# Mutating a nanobody against an AraC effector-binding domain-containing protein

Target, an AraC effector-binding domain-containing protein: MEPEIKSKSVFTVVGMKYRGKNENNEVPQFWDKFVPRMNEIKHAVGPAYGVMDNYDEKSGEFDYVAGLEVDSTADIPKGMVSMDVPERTYAVFTCTLPTLFEAFQHAYKTWLPQSGYKRAEGPEFEFYDENFNPEDENSKMYIYIPVVKT

Starting nanobody, numbered sequentially along the chain: QVQLQESGGGLVQTGGSLRLSCKASGRTFSRYDMAWSRQAPGKQREFVASISSYYNRTYYSGSVKGRFTVSRDNAKETVYLQMNDLKPEDSAVYYCAAEDFPGLEGGDDGEIYWGRGTQVTVSS

Modelled complex:
Amino acid sequence: MEPEIKSKSVFTVVGMKYRGKNENNEVPQFWDKFVPRMNEIKHAVGPAYGVMDNYDEKSGEFDYVAGLEVDSTADIPKGMVSMDVPERTYAVFTCTLPTLFEAFQHAYKTWLPQSGYKRAEGPEFEFYDENFNPEDENSKMYIYIPVVKT
Amino acid sequence: QVQLQESGGGLVQTGGSLRLSCKASGRTFSRYDMAWSRQAPGKQREFVASISSYYNRTYYSGSVKGRFTVSRDNAKETVYLQMNDLKPEDSAVYYCAAEDFPGLEGGDDGEIYWGRGTQVTVSS
């Protein structure tokens, strides 16, 4: 599987933040909390994201933000946060929800070592465009891994 | 270089539980993807479960999904396999494996380190 290499400008996500280890499969369940509240985000202009950052090697904890791209951080709903995702070059892989972890495993264990790139600093994320249907196991989604040429 | 030592195997009845541990010795444990594989007599080694070094992503074979849970404790340099609802077909030698996390700074390409294995026997 070959990724597309894309530059993506800075963007802002507003959504709900999880911090933990995902040991009990909490991240998928976290979307169940977020989806009913998506309409509260008044300045949403784009697709949904699952953004991962701030991995702590010692504890194994990381941040996960389930959110929508916004053009303004005014009127953030109660219990939600904003997060800026910096401008980066990404390796973009196509997958489905059932193959999500397999796609990350492929990206890091198979593609990246032979690619001429290394993992850049910054968040990585799941990207759900307007055509994504979570009830269709074959619905396409994307993962974005920040990269820099070695 | 990493050395791996499995423990926690033994004899258990059908429906029972065991928790395997794999203690790693070596620097940079947090960089390794950790995995469990198993081999029954006369069969090829098969993948059981893995947990990534980055964001703790877990992956399970179909035969164990829902019954087994892999986890890691980077501070203790240990990976675990909690095995519940054990069946006779789970009987095997269970091996821990560590793979360097390629594509990050300083990673070794594709080196896999294996433990010696621990026997799990599930009686009917």

All structures and binding effects here come from computation, not experiment.

## Round 1: Y54T and F101I

Together, Y54T in CDR2 and F101I in CDR3 rank lower than the start, which remains the working design. Binder Y54 lies against target Y55, Y108 and R119, hydrogen-bonding to the arginine, while binder F101 also meets Y108. The mutant cannot be placed reliably. Losing aromatic surface may be the cause, but neither mutation can be singled out.

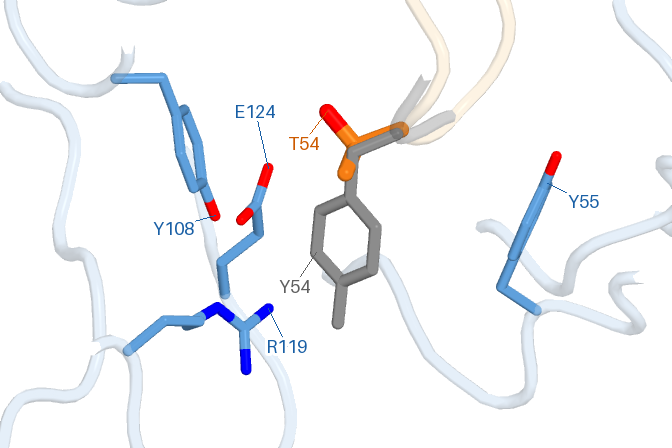
Y54T near target Y55, Y108, R119 and E124, with the old side chain gray, the new one orange and target residues blue. The close-ups each come from a single predicted structure, whose polar contacts are dashed; the text goes by what most predictions agree on, which may be fewer bonds.

## Round 2: Y59I

Y59I in CDR2 ranks far higher and becomes the working design. Tyrosine only grazes target E102 and Q105, whereas isoleucine settles against both and against target F101. A compact, branched hydrophobic side chain seems to fit this helical surface better, outweighing the lost packing between binder D33 and target K109.

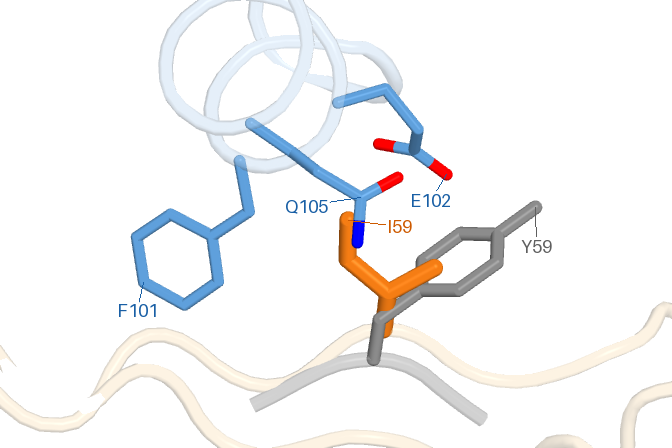
Y59I beside target F101, E102 and Q105.

## Round 3: S30G

S30G in CDR1 leaves the ranking about level and is not kept. Serine rests against target E57; glycine instead makes a backbone hydrogen bond to target Y55. Packing on target K109 increases, but binder Y54 loosens from target Y108 and R119, so the changes may cancel.

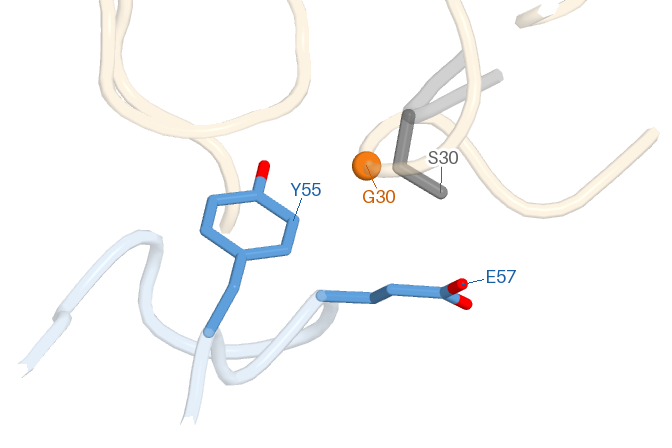
S30G beside target Y55 and E57.

## Round 4: D108Y

With D108Y in CDR3, the design ranks about the same, so aspartate stays. It has no stable partner on the target, while tyrosine reaches target P113. An added contact need not improve a design.

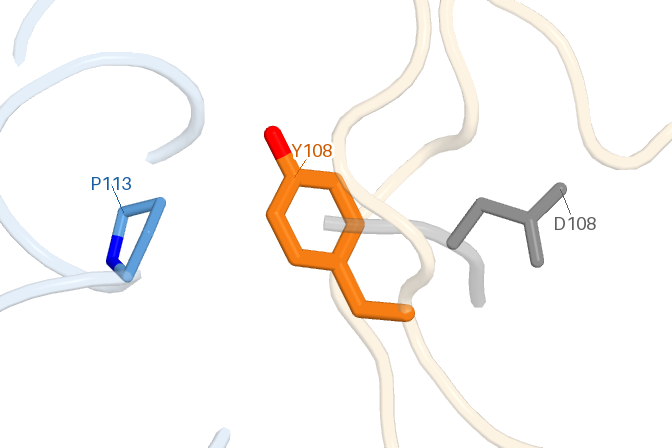
D108Y next to target P113.

## Round 5: Y55S

Y55S in CDR2 ranks far lower and is dropped. The binder's tyrosine nestles among target M52, D53, Y55, F62 and E124, hydrogen-bonding to the backbone of the first two. Serine gives no trustworthy placement, probably because its hydroxyl lacks the ring's reach and bulk.

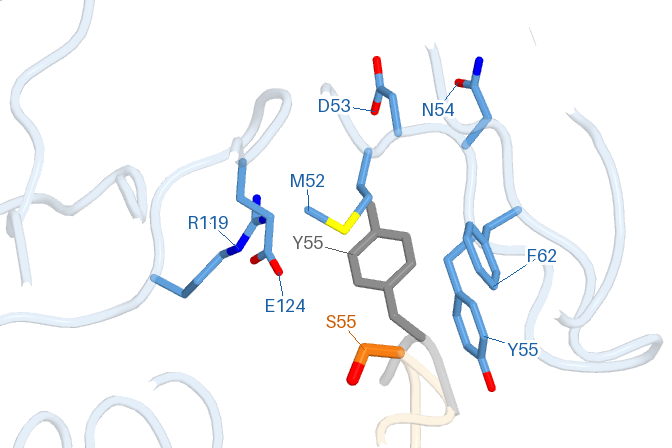
Y55S laid onto the working design's pose, among target M52, D53, Y55, F62 and E124.

## Round 6: Y54G

The ranking falls steeply with Y54G, and the working design stands. Glycine removes the side chain that spans target Y55, Y108 and R119, and the complex is no longer modelled with confidence. Position 54 appears to need a large residue, though extra loop flexibility could also contribute.

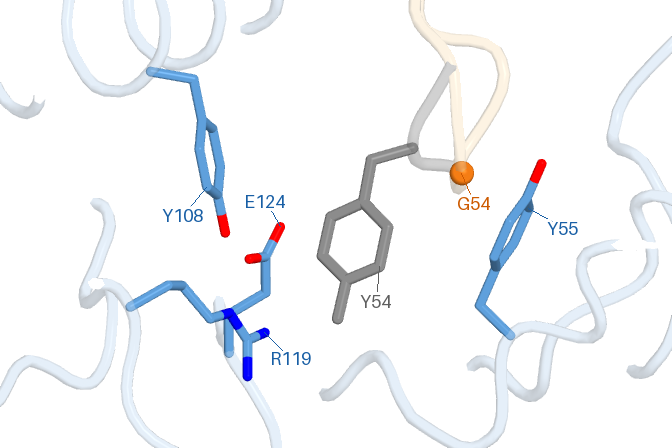
Y54G laid onto the working design's pose, near target Y55, Y108, R119 and E124.

## Round 7: Y54R and T58F

Y54R and T58F rank higher as a pair, and both are carried forward. Of tyrosine's packing partners, arginine keeps only target Y55, and its positive charge sits near that of target R119. At 58, threonine's faint contact with target F101 gives way to a ring lying against target F101 and N25.

Binder Y55 meanwhile loses its hydrogen bond to target M52 and its packing with target D53. The new aromatic contact may offset these costs, but the credit cannot be divided.

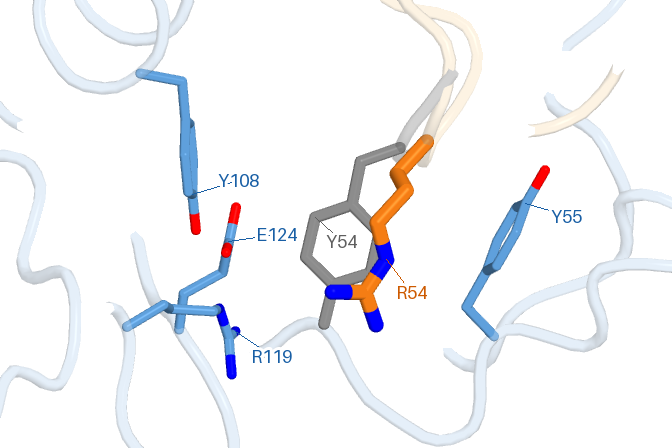
Y54R among target Y55, Y108, R119 and E124.

## Round 8: S50G

S50G in CDR2 ranks far lower, so serine is retained. It only brushes target Q105, and glycine has no steady contact, a difference that hardly explains the drop. The loop may shift: binder Y55, F58 and N74 lose contacts with target E124, F101 and Y55, respectively, while backbone hydrogen bonds to target N22 appear.

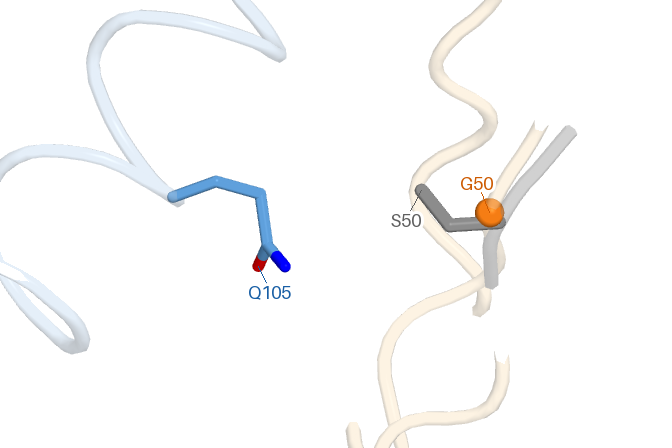
S50G next to target Q105.

## Round 9: S30G

On the present working design, S30G ranks higher and is adopted. It again trades contact with target E57 for a backbone hydrogen bond to target Y55. This time binder Y55 regains its packing with target D53, and framework N74 meets target G60. The earlier losses involved binder Y54, since replaced, which may be why the same mutation fares differently.

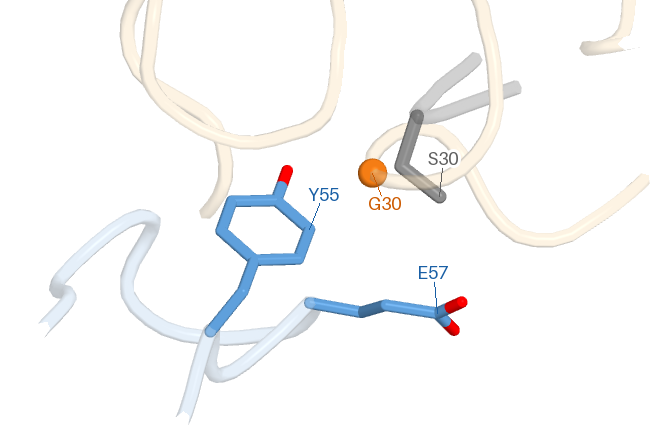
S30G with target Y55 and E57.

## Round 10: F101D

F101D lifts the ranking and joins the working design. The binder's phenylalanine leans on target Y108, whereas aspartate scarcely reaches target K109. The benefit may be indirect: binder R54 now lies against target Y108 and forms a salt bridge with target E124. That apparently outweighs the contacts lost at target D53 and G60.

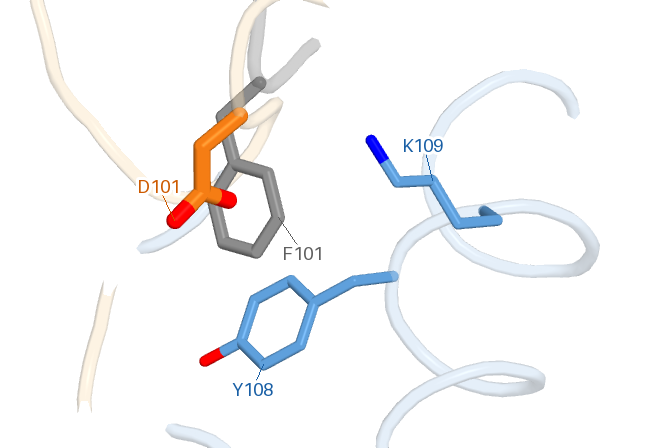
F101D near target Y108 and K109.

## Round 11: D33Y

D33Y in CDR1 makes little difference to the ranking and is set aside. Tyrosine still touches target K109 but cannot keep aspartate's salt bridge. Other contacts reshuffle around target E57, K58, K109 and P113, with no evident net benefit.

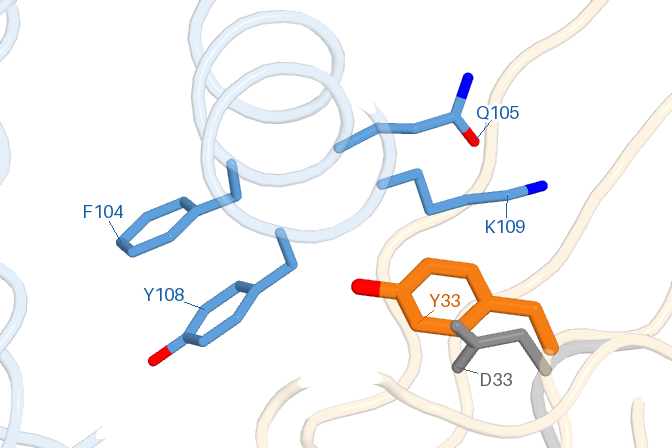
D33Y beside target F104, Q105, Y108 and K109.

## Round 12: G30Y and I59Y

Combining G30Y with I59Y ranks far lower, and neither is kept. Binder Y30 preserves the backbone hydrogen bond to target Y55 and adds contact with target E57 and K58. However, position 59 loses target F101, and binder R54 leaves target Y108. These losses plausibly matter, though this round cannot separate the mutations.

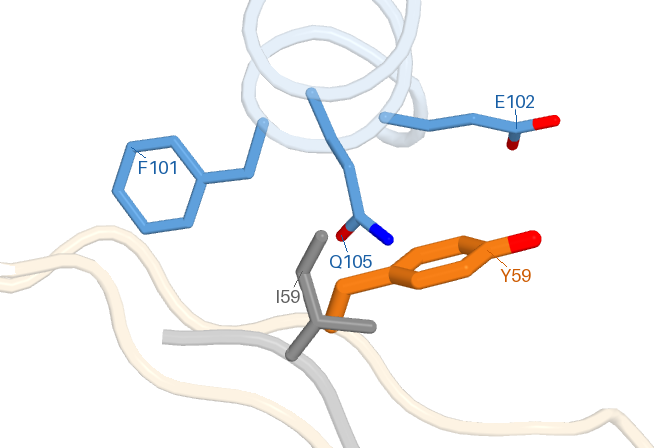
I59Y beside target F101, E102 and Q105.

## Round 13: R31Y and N56D

The pair R31Y and N56D ranks lower and is discarded. In CDR1, tyrosine replaces arginine's salt bridge to target E57 with simple packing. In CDR2, asparagine rests against target K21 and hydrogen-bonds to its backbone, while aspartate, whose charged side chain cannot donate a hydrogen bond, only skims target K21, E23 and F101. Either loss could be responsible.

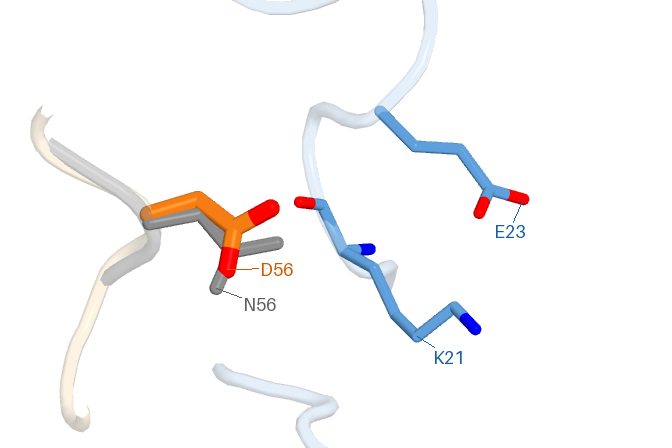
N56D near target K21 and E23.

## Round 14: R54F

R54F ranks lower, leaving arginine in place. Phenylalanine keeps the contacts with target Y55 and Y108 and removes the like-charge pairing with target R119, but forfeits the salt bridge to target E124. That bridge seems worth more than the repulsion costs.

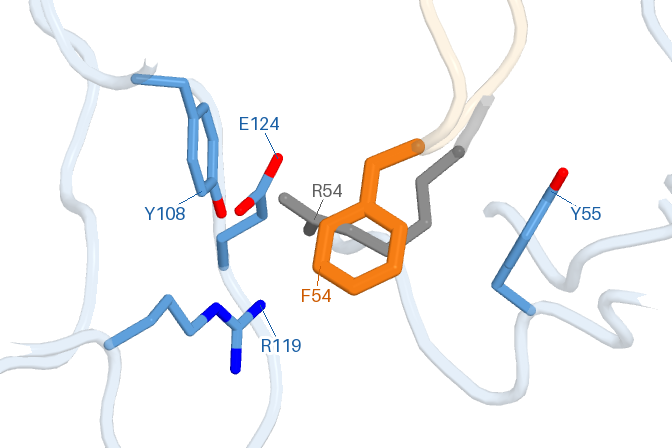
R54F among target Y55, Y108, R119 and E124.

## Round 15: I59Y

Alone, I59Y ranks lower, so isoleucine stays. Tyrosine keeps target E102 but loses target F101 and Q105, and binder R54 swaps packing against target Y108 for a hydrogen bond. This supports isoleucine as the better fit, and the steeper fall in round 12 suggests that G30Y adds a cost there.

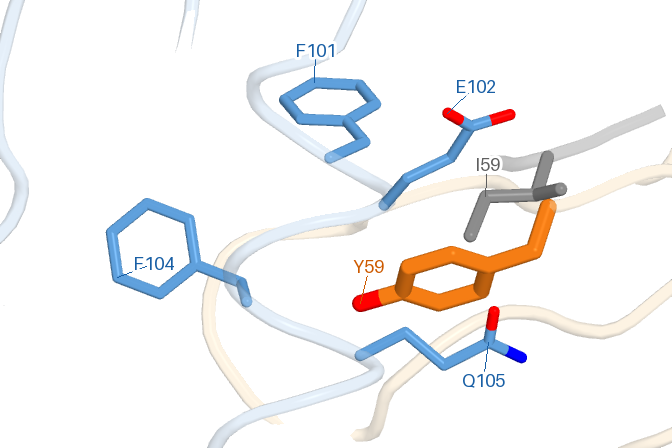
I59Y with target F101, E102, F104 and Q105.

## What this target wants

The best design comes from round 10. It carries S30G, Y54R, T58F, Y59I and F101D, ranks far higher than the start, and has a confidently predicted interface.

Final sequence: QVQLQESGGGLVQTGGSLRLSCKASGRTFGRYDMAWSRQAPGKQREFVASISSRYNRFIYSGSVKGRFTVSRDNAKETVYLQMNDLKPEDSAVYYCAAEDDPGLEGGDDGEIYWGRGTQVTVSS

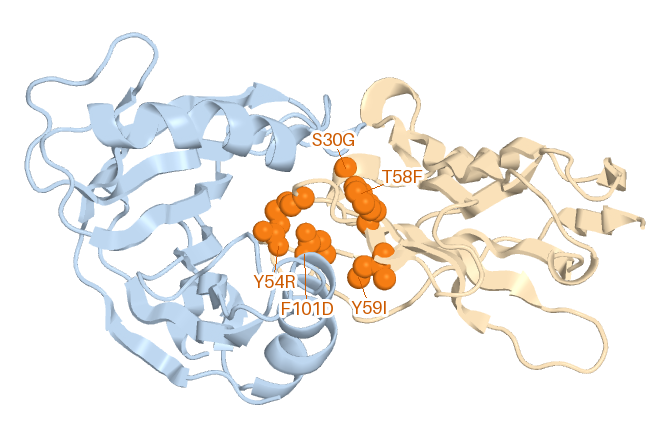
The final complex, with the target pale blue, the binder pale orange and mutated side chains as orange spheres.

The predictions favor an interface centered on CDR2. They prefer tyrosine at binder 55, against target M52, Y55 and F62, and a large residue at 54, where arginine can reach target E124. Isoleucine at 59 joins binder R57 and F58 around target F101, although the benefit of F58 is never isolated. Binder S50 and N56 supply hydrogen bonds to target Q105 and K21.

Around this core, the favored design has glycine at 30 and complementary charges, with binder R31 facing target E57, and binder D33 and E99 facing target K109. Position 33 also tolerates tyrosine, and aspartate outranks phenylalanine at binder 101.

For predicted binding, avoid small residues at binder 54 or 55, glycine at 50 and tyrosine at 59. Adding tyrosine at binder 33 or 108 brings no predicted gain.